# Editing a nanobody against a bacterial acyl CoA binding protein

The target is a bacterial acyl CoA binding protein, from a family of small helical proteins that carry fatty acyl CoA esters. The site spans two stretches of its chain, each contributing both helix and loop residues.

Target sequence: MSDSIENNQMELGQIQQDFEQACAKARQLPDVDPSDLLDLYALYKQAVVGDASGPRPGILDLRKQAKFDAWAAIKGMPVTEAMQSYTRRINELIEELYE

Starting nanobody, 124 residues: QVQLQESGGGLVQAGGSLRLSCAASGRTFRLYAMGWFRQAPGKEREFVAAVNWKDGSTYYADSVKGRFTISRDNAKNTVFLQMNSLKPEDTAVYYCAGFVLETILLTLTVETYWGKGTQVTVSS

A model of the two together, with the target as the first chain:
């Protein structure tokens, strides 16, 4: 798909800028379903931190367990894919506000 | 939103067995986990066992490991607690708990629904 290193670096820069704009837009979202919130959390962590690591939180800390599981489920997803997926989902949710 | 109904409590002699059931109704698709807590007179409610509804993983308090087994029937939205080798110190009201994930102010939170409880009495 990409033809040269220079084109890839330009595309990565745009992907990064779009992701940063999406993060800013996310603050204006209304409450979303918990599954959507977990998906966005997982994509954000994959984009910013990379693969999930460390011990799985226990059931008595269910909020953290759910967040860790969502992030761990996308282990191996490339950073650029995580950024693009996050941006796309934020933009979709914002578009729903105008329906 | 979620209603919980326990059954199966009663009086049993030490060394005996009981099987508790808890059926969930209402918006059960929201359940992330279910479990059992118990409260003896004059004591605080304590964790007994739980199951993660998504992956089936189970958890037990140390005091009941090897004696109690939690299981589920996904089709009926029901959890069971098989209690074997019962001791007088297991005497308590047993409460079913349902755990639901919520979003409040773009923050993931856990809401807990409780059953009314069922009495388990273990005599010497």
């Amino acid at each position: 798909m990409s033809d040269s290193i220079e084109n890839n670096q330009m595309e990565l820069g745009q992907i990064q800028q779009d992701f940063e704009q999406a993060c800013a837009k996310a603050r204006q979202l209304p409450d979303v379903d918990p599954s959507d919130l977990l998906d966005l959390y997982a994509l954000y962590k994959q984009a910013v931190v990379g693969d999930a690591s460390g011990p799985r939180p226990g059931i008595l800390d269910l909020r953290k367990q759910a967040k860790f599981d969502a992030w761990a489920a996308i282990k191996g997803m490339p950073v650029t894919e995580a950024m693009q997926s996050y941006t796309r989902r934020i933009n979709e949710l914002i578009e729903e506000l105008y329906e | 939103q979620v209603q919980l109904q326990e059954s199966g409590g009663g009086l049993v002699q030490a060394g005996g067995s009981l099987r508790l059931s808890c059926a969930a109704s209402g918006r059960t698709f929201r359940l992330y986990a279910m479990g059992w807590f118990r409260q003896a007179p004059g004591k605080e409610r304590e964790f007994v066992a739980a199951v993660n509804w998504k992956d089936g993983s189970t958890y037990y308090a140390d005091s009941v490991k090897g004696r109690f087994t939690i299981s589920r029937d996904n089709a009926k939205n029901t959890v069971f607690l098989q209690m074997n080798s019962l001791k007088p110190e297991d005497t308590a009201v047993y409460y079913c708990a349902g755990f639901v994930l919520e979003t409040i102010l773009l923050t993931l939170t856990v809401e807990t629904y409780w059953g009314k409880g069922t009495q388990v009495t273990v005599s010497s």

The first stretch runs from target Ala26 to Leu38 and faces the nanobody's third binding loop, CDR3. The second, target Arg56 to Asp69, meets all three CDR loops and a framework residue. Numbering is sequential along each chain, with no antibody scheme applied.

Every structure here is predicted, and every binding outcome is computed from those structures rather than measured. Each trial makes replacements in the working design, the best nanobody so far.

## Tyr32Ser/Asp55Ser/Leu105Ile/Thr109Ala

Do these replacements reduce the binder's predicted affinity? Yes, sharply, and the starting design stays.

Originally, binder Tyr32 in CDR1 rests against target Leu62 and Ala66, and binder Asp55 in CDR2 forms a salt bridge with target Arg56. In CDR3, the Leu105 backbone hydrogen-bonds to target Asp31, while Thr109 has no steady partner. The variant cannot be placed reliably on the target, so the cause is unclear.

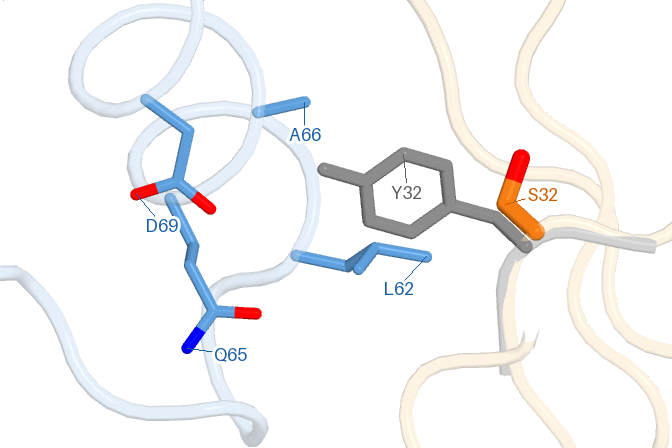
Tyr32Ser, with the old side chain gray, the new one orange, and target Leu62, Gln65, Ala66 and Asp69 blue. Only one of the repeated predictions is pictured each time, with dashes for its possible hydrogen bonds; the discussion ignores those that don't recur across predictions.

## Ile104His

What does Ile104His do to the modelled strength of the complex? It strengthens it, and the variant becomes the working design.

Isoleucine and histidine alike only graze target Asp31 from this CDR3 position. A polar side chain may be more comfortable beside that carboxylate, but the contacts do not explain the gain.

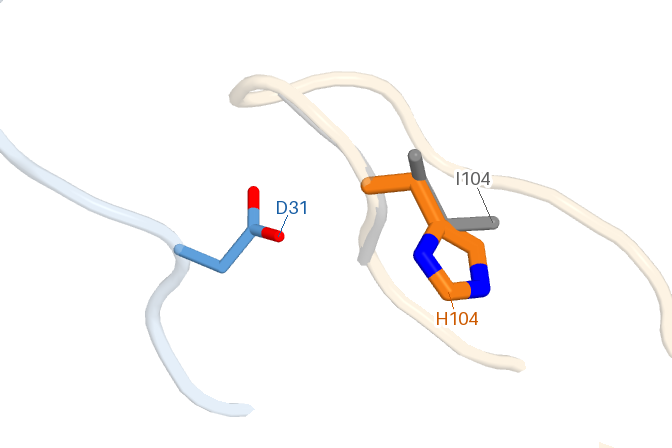
Ile104His beside target Asp31.

## Ser57Gly/Thr103Arg

Would this pair leave the nanobody binding any differently? Yes, it is predicted to bind far more weakly, and both replacements are dropped.

Binder Ser57 in CDR2 merely brushes target Arg56. Thr103 in CDR3 nestles against target Asp31, Pro34 and Leu37 and hydrogen-bonds to the target's Val32 backbone. Arginine may be too long for that niche, though the variant has no dependable pose and the glycine could also matter.

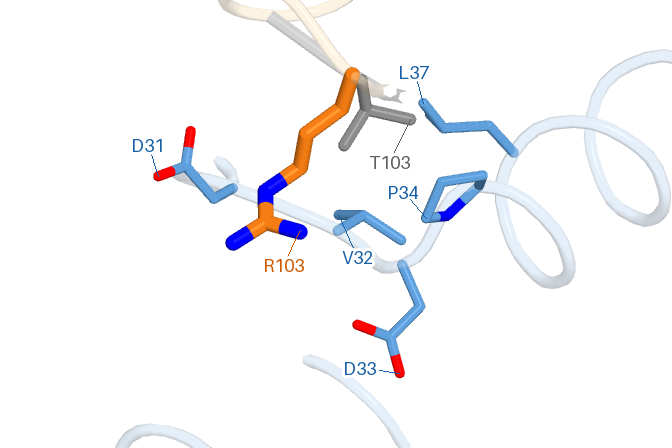
Thr103Arg with target Asp31, Val32, Pro34 and Leu37.

## Asp55Pro/His104Phe

If the binder carried these two, would predicted binding get stronger? No, it would weaken greatly, so neither is kept.

Proline removes the charge that pairs with target Arg56 and constrains the CDR2 backbone, while phenylalanine brings a nonpolar ring to a position near target Asp31. Either could hurt, and no trustworthy complex emerges.

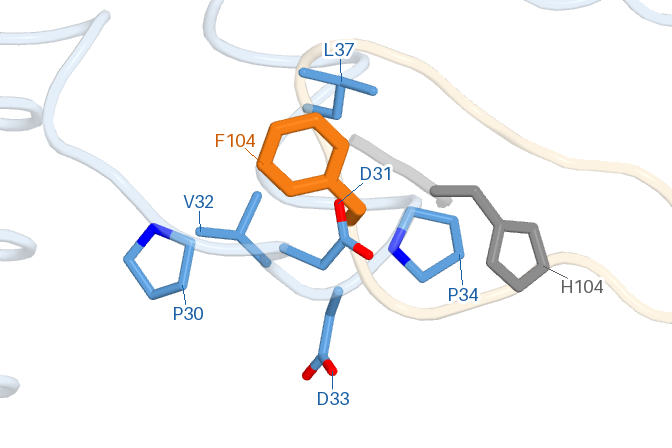
His104Phe, laid onto the earlier design's pose, near target Pro30, Asp31 and Val32.

## Tyr32Glu/Leu105Asn

Is the nanobody expected to be a worse binder after this pair? No, it binds better in the model, and both replacements are carried forward.

Binder Glu32 still leans on target Leu62 but gives up target Ala66. Binder Asn105 retains the hydrogen bond to target Asp31, which comes from the backbone and needs no particular side chain. Both positions become more polar, yet no new contact accounts for the improvement.

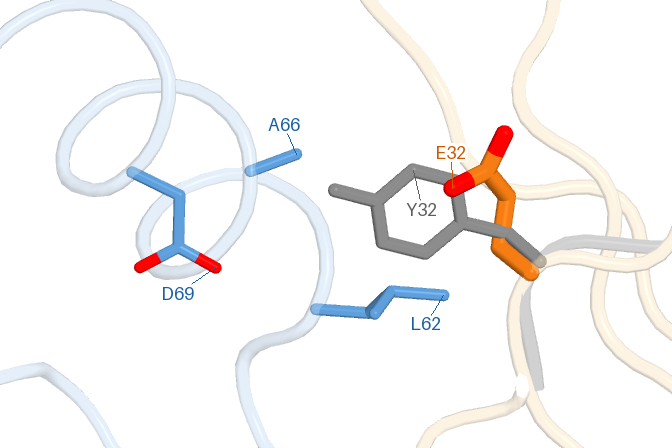
Tyr32Glu with target Leu62, Ala66 and Asp69.

## Arg30Ser/Phe99Ser/Thr107Gln/Glu111Lys

Does this set reduce the computed affinity? No, it raises it, and all four join the working design.

In CDR1, Ser30 loses arginine's faint touch on target Pro34. In CDR3, Ser99 only skims target Leu62, where phenylalanine packed. Binder position 107 still grazes target Leu37, and binder position 111 remains without a steady partner.

Elsewhere, binder Tyr59 gains a hydrogen bond to target Arg56, which may help. However, binder Asp55 now lies near the like-charged target Asp69, and binder Leu101 leaves target Leu62. No single replacement can take the credit.

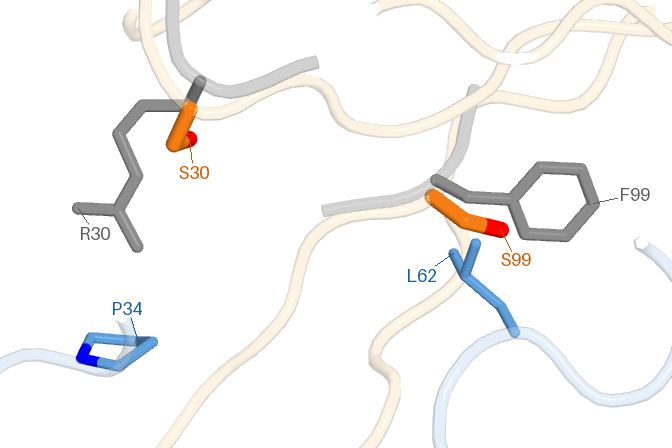
Phe99Ser and Arg30Ser with target Pro34 and Leu62.

## Asn52Ser

What does Asn52Ser do to the predicted strength of the complex? It weakens it, so asparagine stays.

Binder Asn52 in CDR2 lies against target Ile59 and hydrogen-bonds to target Gln65. Serine loses the bond and scarcely reaches the isoleucine. Although it is also polar, it appears too short for either job.

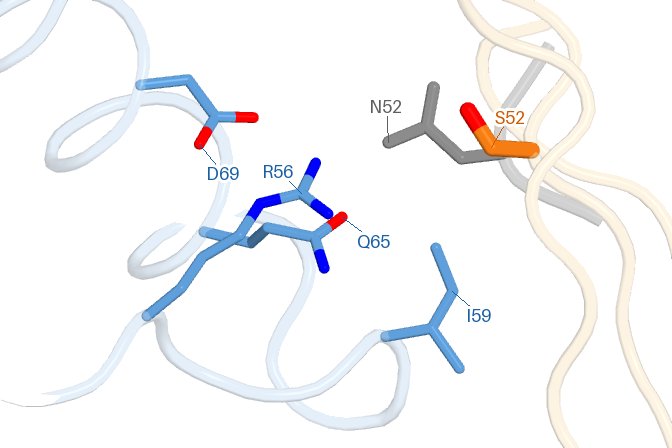
Asn52Ser with target Ile59 and Gln65.

## Leu101Ala

Would Leu101Ala make the nanobody bind any differently from the working design? Yes, far more weakly by prediction, and it is discarded.

Binder Leu101 in CDR3 sits against the ring of target Pro34. Trimmed to a methyl group, it leaves the nanobody without a reliable pose. Since nothing else is replaced, nonpolar bulk here seems important, whether for covering the proline or for supporting the loop.

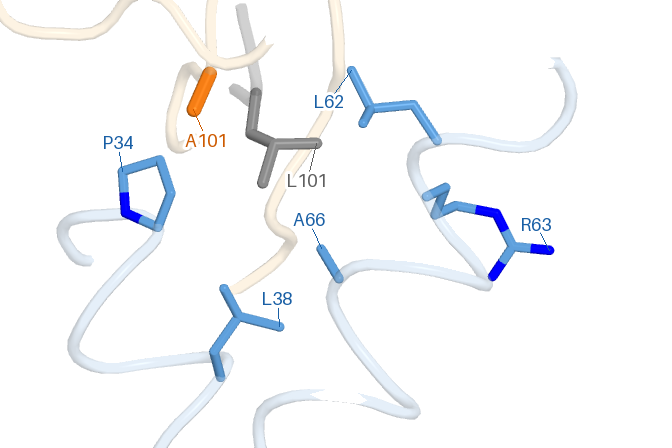
Leu101Ala, laid onto the earlier design's pose, with target Pro34, Leu38 and Leu62.

## Ser99Ala/Leu101Trp/Leu106His/Leu108Ile

With these four CDR3 replacements, would modelled binding get stronger? No, it would fall steeply, and none is kept.

Besides the lightly engaged Ser99, three binder leucines change. Leu101 covers target Pro34, Leu106 meets target Leu29, and Leu108 fits among target Pro34, Leu37, Leu38, Arg63 and Lys67. New shapes plausibly spoil this fit, but the variant's placement is too uncertain to show how.

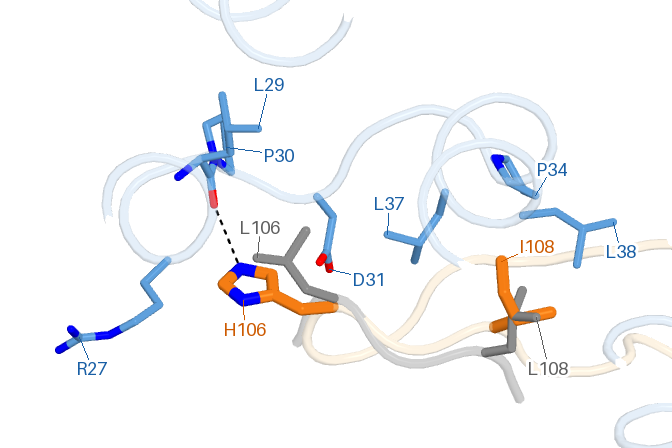
Leu108Ile and Leu106His with target Leu29, Pro34, Leu37 and Leu38.

## Glu32Tyr

Is the nanobody a worse binder with its original tyrosine back? No, predicted binding is about the same, and the working design keeps Glu32.

Tyrosine holds on to target Leu62 and regains target Ala66. Binder Leu101 also returns to target Leu62, while binder Ala33 loses target Ile59. This tolerance hints that Leu105Asn drove the earlier paired gain, although the surrounding sequence has since changed.

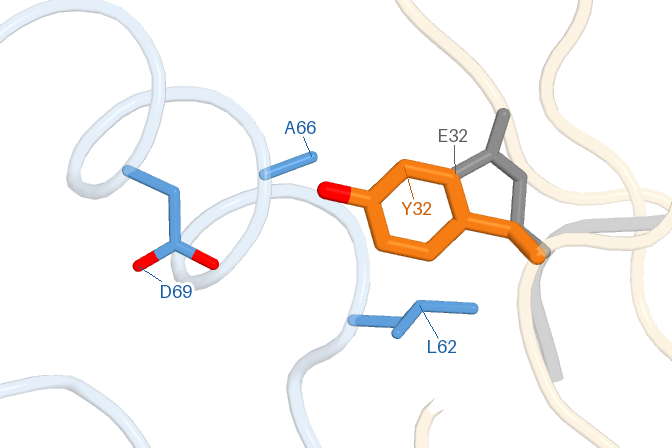
Glu32Tyr with target Leu62, Ala66 and Asp69.

## Ser99Thr/Leu106Arg

Does this pair reduce the expected affinity? Yes, it does, and it is set aside.

Binder Thr99 skims target Leu62 just as serine does. Binder Arg106 trades packing against target Leu29 for contact with target Arg27, including a hydrogen bond to its backbone. Target Leu62 gains binder Leu101 but loses binder Ala33 and Val110, and binder Thr103 slips off target Pro34. The lost packing may outweigh the new bond.

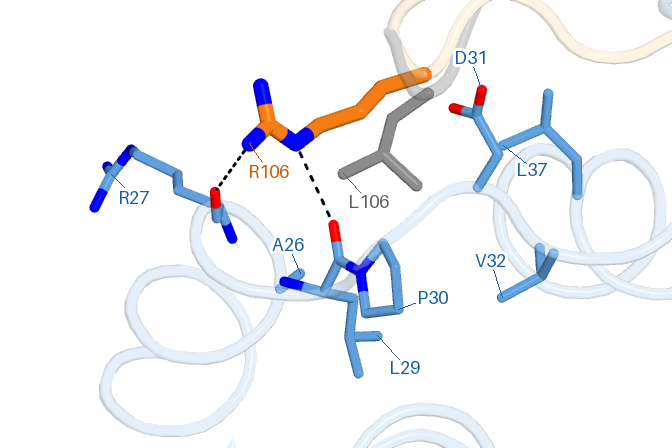
Leu106Arg with target Arg27, Leu29 and Asp31.

## Asp55Gly/Thr103Val/Gln107Thr/Lys111Glu

What do these replacements do to the computed strength of the complex? They weaken it, leaving the working design unchanged.

Glycine forfeits the salt bridge to target Arg56. Valine preserves threonine's packing but has no hydroxyl to bond with the target's Val32 backbone. The reversions at binder positions 107 and 111 leave their own contacts unaltered, and binder Leu106 picks up target Arg27. The two missing polar links are plausible causes, though neither is isolated here.

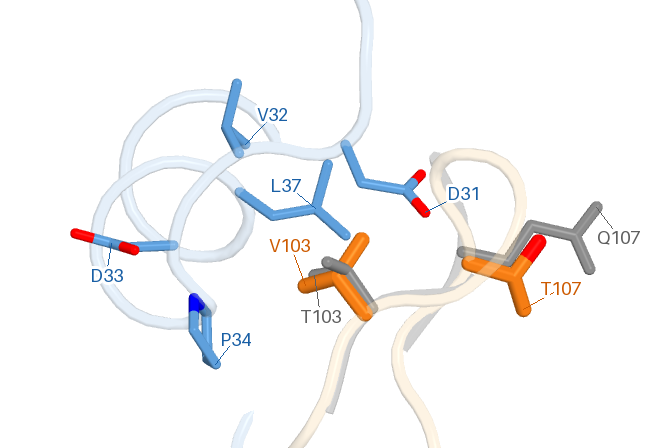
Thr103Val and Gln107Thr with target Asp31, Val32, Pro34 and Leu37.

## Ser57Ala/Tyr59His/Leu101Met/Leu106Gln

Would this combination change how the nanobody binds? Yes, predicted binding is much weaker, and it is not kept.

Several contacts are actually added. Binder Ala57 brushes target Ile59, binder Met101 extends to target Leu62 and Arg63, and binder Gln106 bonds to the backbones of target Ala26, Arg27 and Leu29.

However, His59 in CDR2, while reaching target Leu60, lacks tyrosine's hydrogen bonds to target Arg56 and Gln65. Packing also disappears between binder position 106 and target Leu29, and between binder Thr103 and target Pro34. The additions apparently cannot compensate.

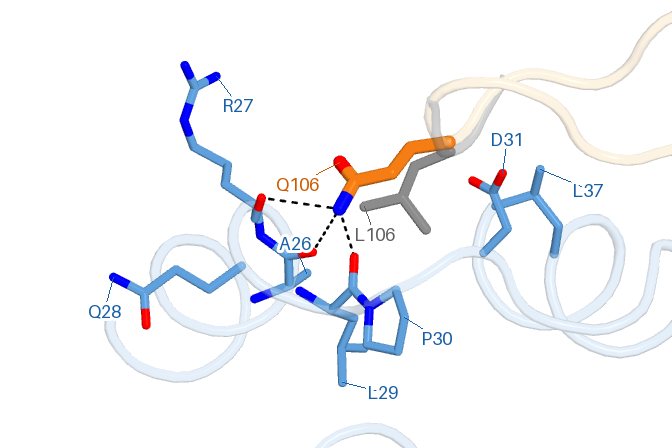
Leu106Gln with target Ala26, Arg27, Leu29 and Asp31.

## Asp55Val

If the binder carried Asp55Val, would its modelled binding get stronger? No, it would weaken instead, so aspartate remains.

Valine removes a possible repulsion from target Asp69 along with the salt bridge to target Arg56, and makes only glancing contact with either. This suggests that the bridge is worth more than the nearby like charge costs.

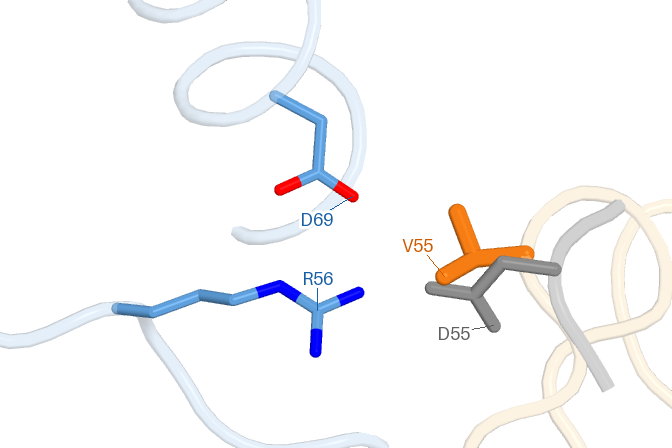
Asp55Val with target Arg56 and Asp69.

## Asp55Ser/Thr103Asn/Leu106Ile/Leu108Phe

Is the nanobody predicted to be a worse binder after these four? Yes, far worse, and all are dropped.

Serine cannot form the salt bridge to target Arg56, and the other replacements reshape three packed CDR3 side chains. Phenylalanine might crowd the space beside target Leu37 and Leu38, but without a credible pose the blame cannot be assigned.

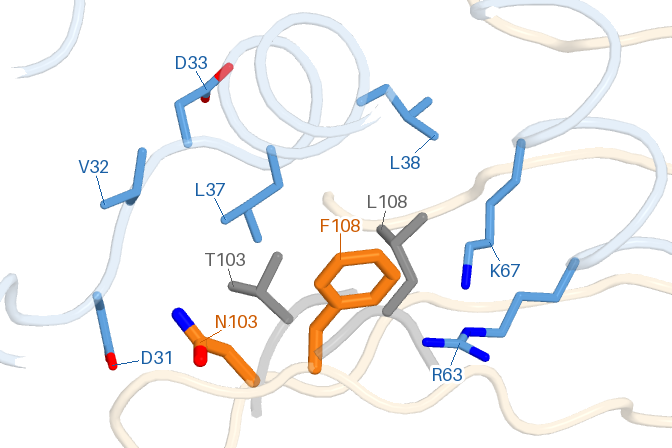
Leu108Phe and Thr103Asn with target Val32, Leu37, Leu38, Arg63 and Lys67.

## Asn52Ser/Ser57Ile/Tyr59His/Asn105Thr

Do these replacements reduce predicted affinity? Yes, by a wide margin, so the working design stands.

Binder Ser52 and His59 give up both hydrogen bonds to target Gln65 and one to target Arg56. Binder Ile57 makes only faint contacts, binder Thr105 keeps the backbone bond to target Asp31, and binder Leu108 loses target Lys67. Dismantling the CDR2 hydrogen bonds is a likely explanation, consistent with Asn52Ser alone.

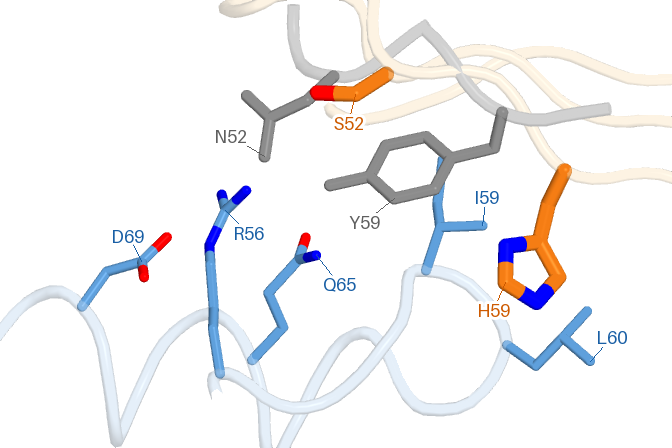
Tyr59His and Asn52Ser with target Arg56, Ile59, Leu60 and Gln65.

## Leu106Arg

What does Leu106Arg alone do to the modelled strength of the complex? Nothing notable, and leucine is retained.

Arginine keeps the backbone bond to target Asp31 and adds bonds to the backbones of target Arg27 and Leu29. These may offset the loss of leucine's packing and of binder Thr103's contacts with target Pro34 and Leu37. The earlier decline with Ser99Thr/Leu106Arg therefore probably reflects the threonine or the combination.

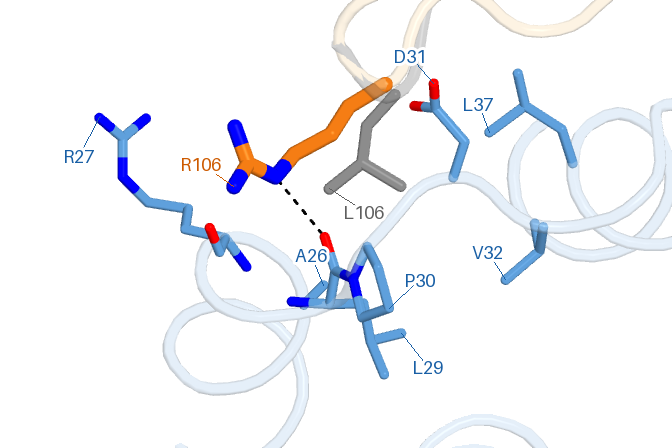
Leu106Arg with target Arg27, Leu29, Asp31 and Leu37.

## What this target wants from a binder

The best design overall carries Arg30Ser/Tyr32Glu/Phe99Ser/Ile104His/Leu105Asn/Thr107Gln/Glu111Lys. It is predicted to bind far better than the starting nanobody, with a confidently modelled interface.

Final sequence: QVQLQESGGGLVQAGGSLRLSCAASGRTFSLEAMGWFRQAPGKEREFVAAVNWKDGSTYYADSVKGRFTISRDNAKNTVFLQMNSLKPEDTAVYYCAGSVLETHNLQLTVKTYWGKGTQVTVSS

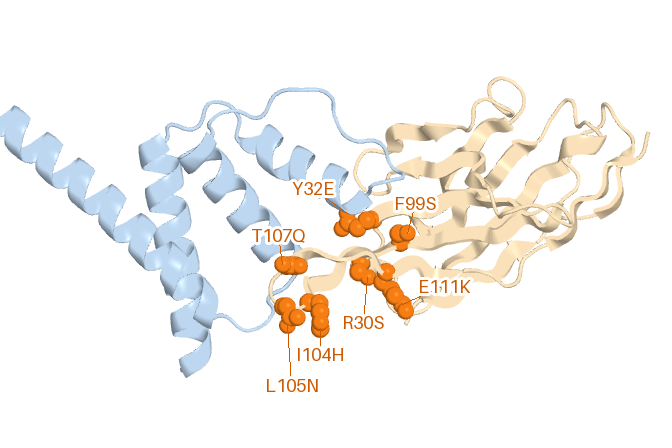
The whole final complex, with the target pale blue, the binder pale orange, and side chains that differ from the start as orange spheres.

In CDR3, the predictions favor well-fitted nonpolar side chains over target Pro34, Leu37 and Leu38. The evidence is clearest for binder Leu101. Binder Leu108, which spans both stretches of the site, and binder Thr103, which combines packing with a hydrogen bond, also look worth preserving, though they are only changed alongside other positions. Binder position 106 accepts leucine or arginine.

In CDR2, they favor polar groups with enough reach: Asp55 for target Arg56, Asn52 for target Gln65, and Tyr59 for both. Nearby, binder Ala33, Phe47, Ala50 and Val110, all untested, cover the nonpolar patch of target Ile59, Leu60 and Leu62.

The predicted gains come mostly from polar replacements around these anchors, including His104 and Asn105 beside target Asp31. The models argue against cutting binder Leu101 down to alanine, removing the charge at binder position 55, or giving up the CDR2 hydrogen bonds, even when new contacts appear elsewhere.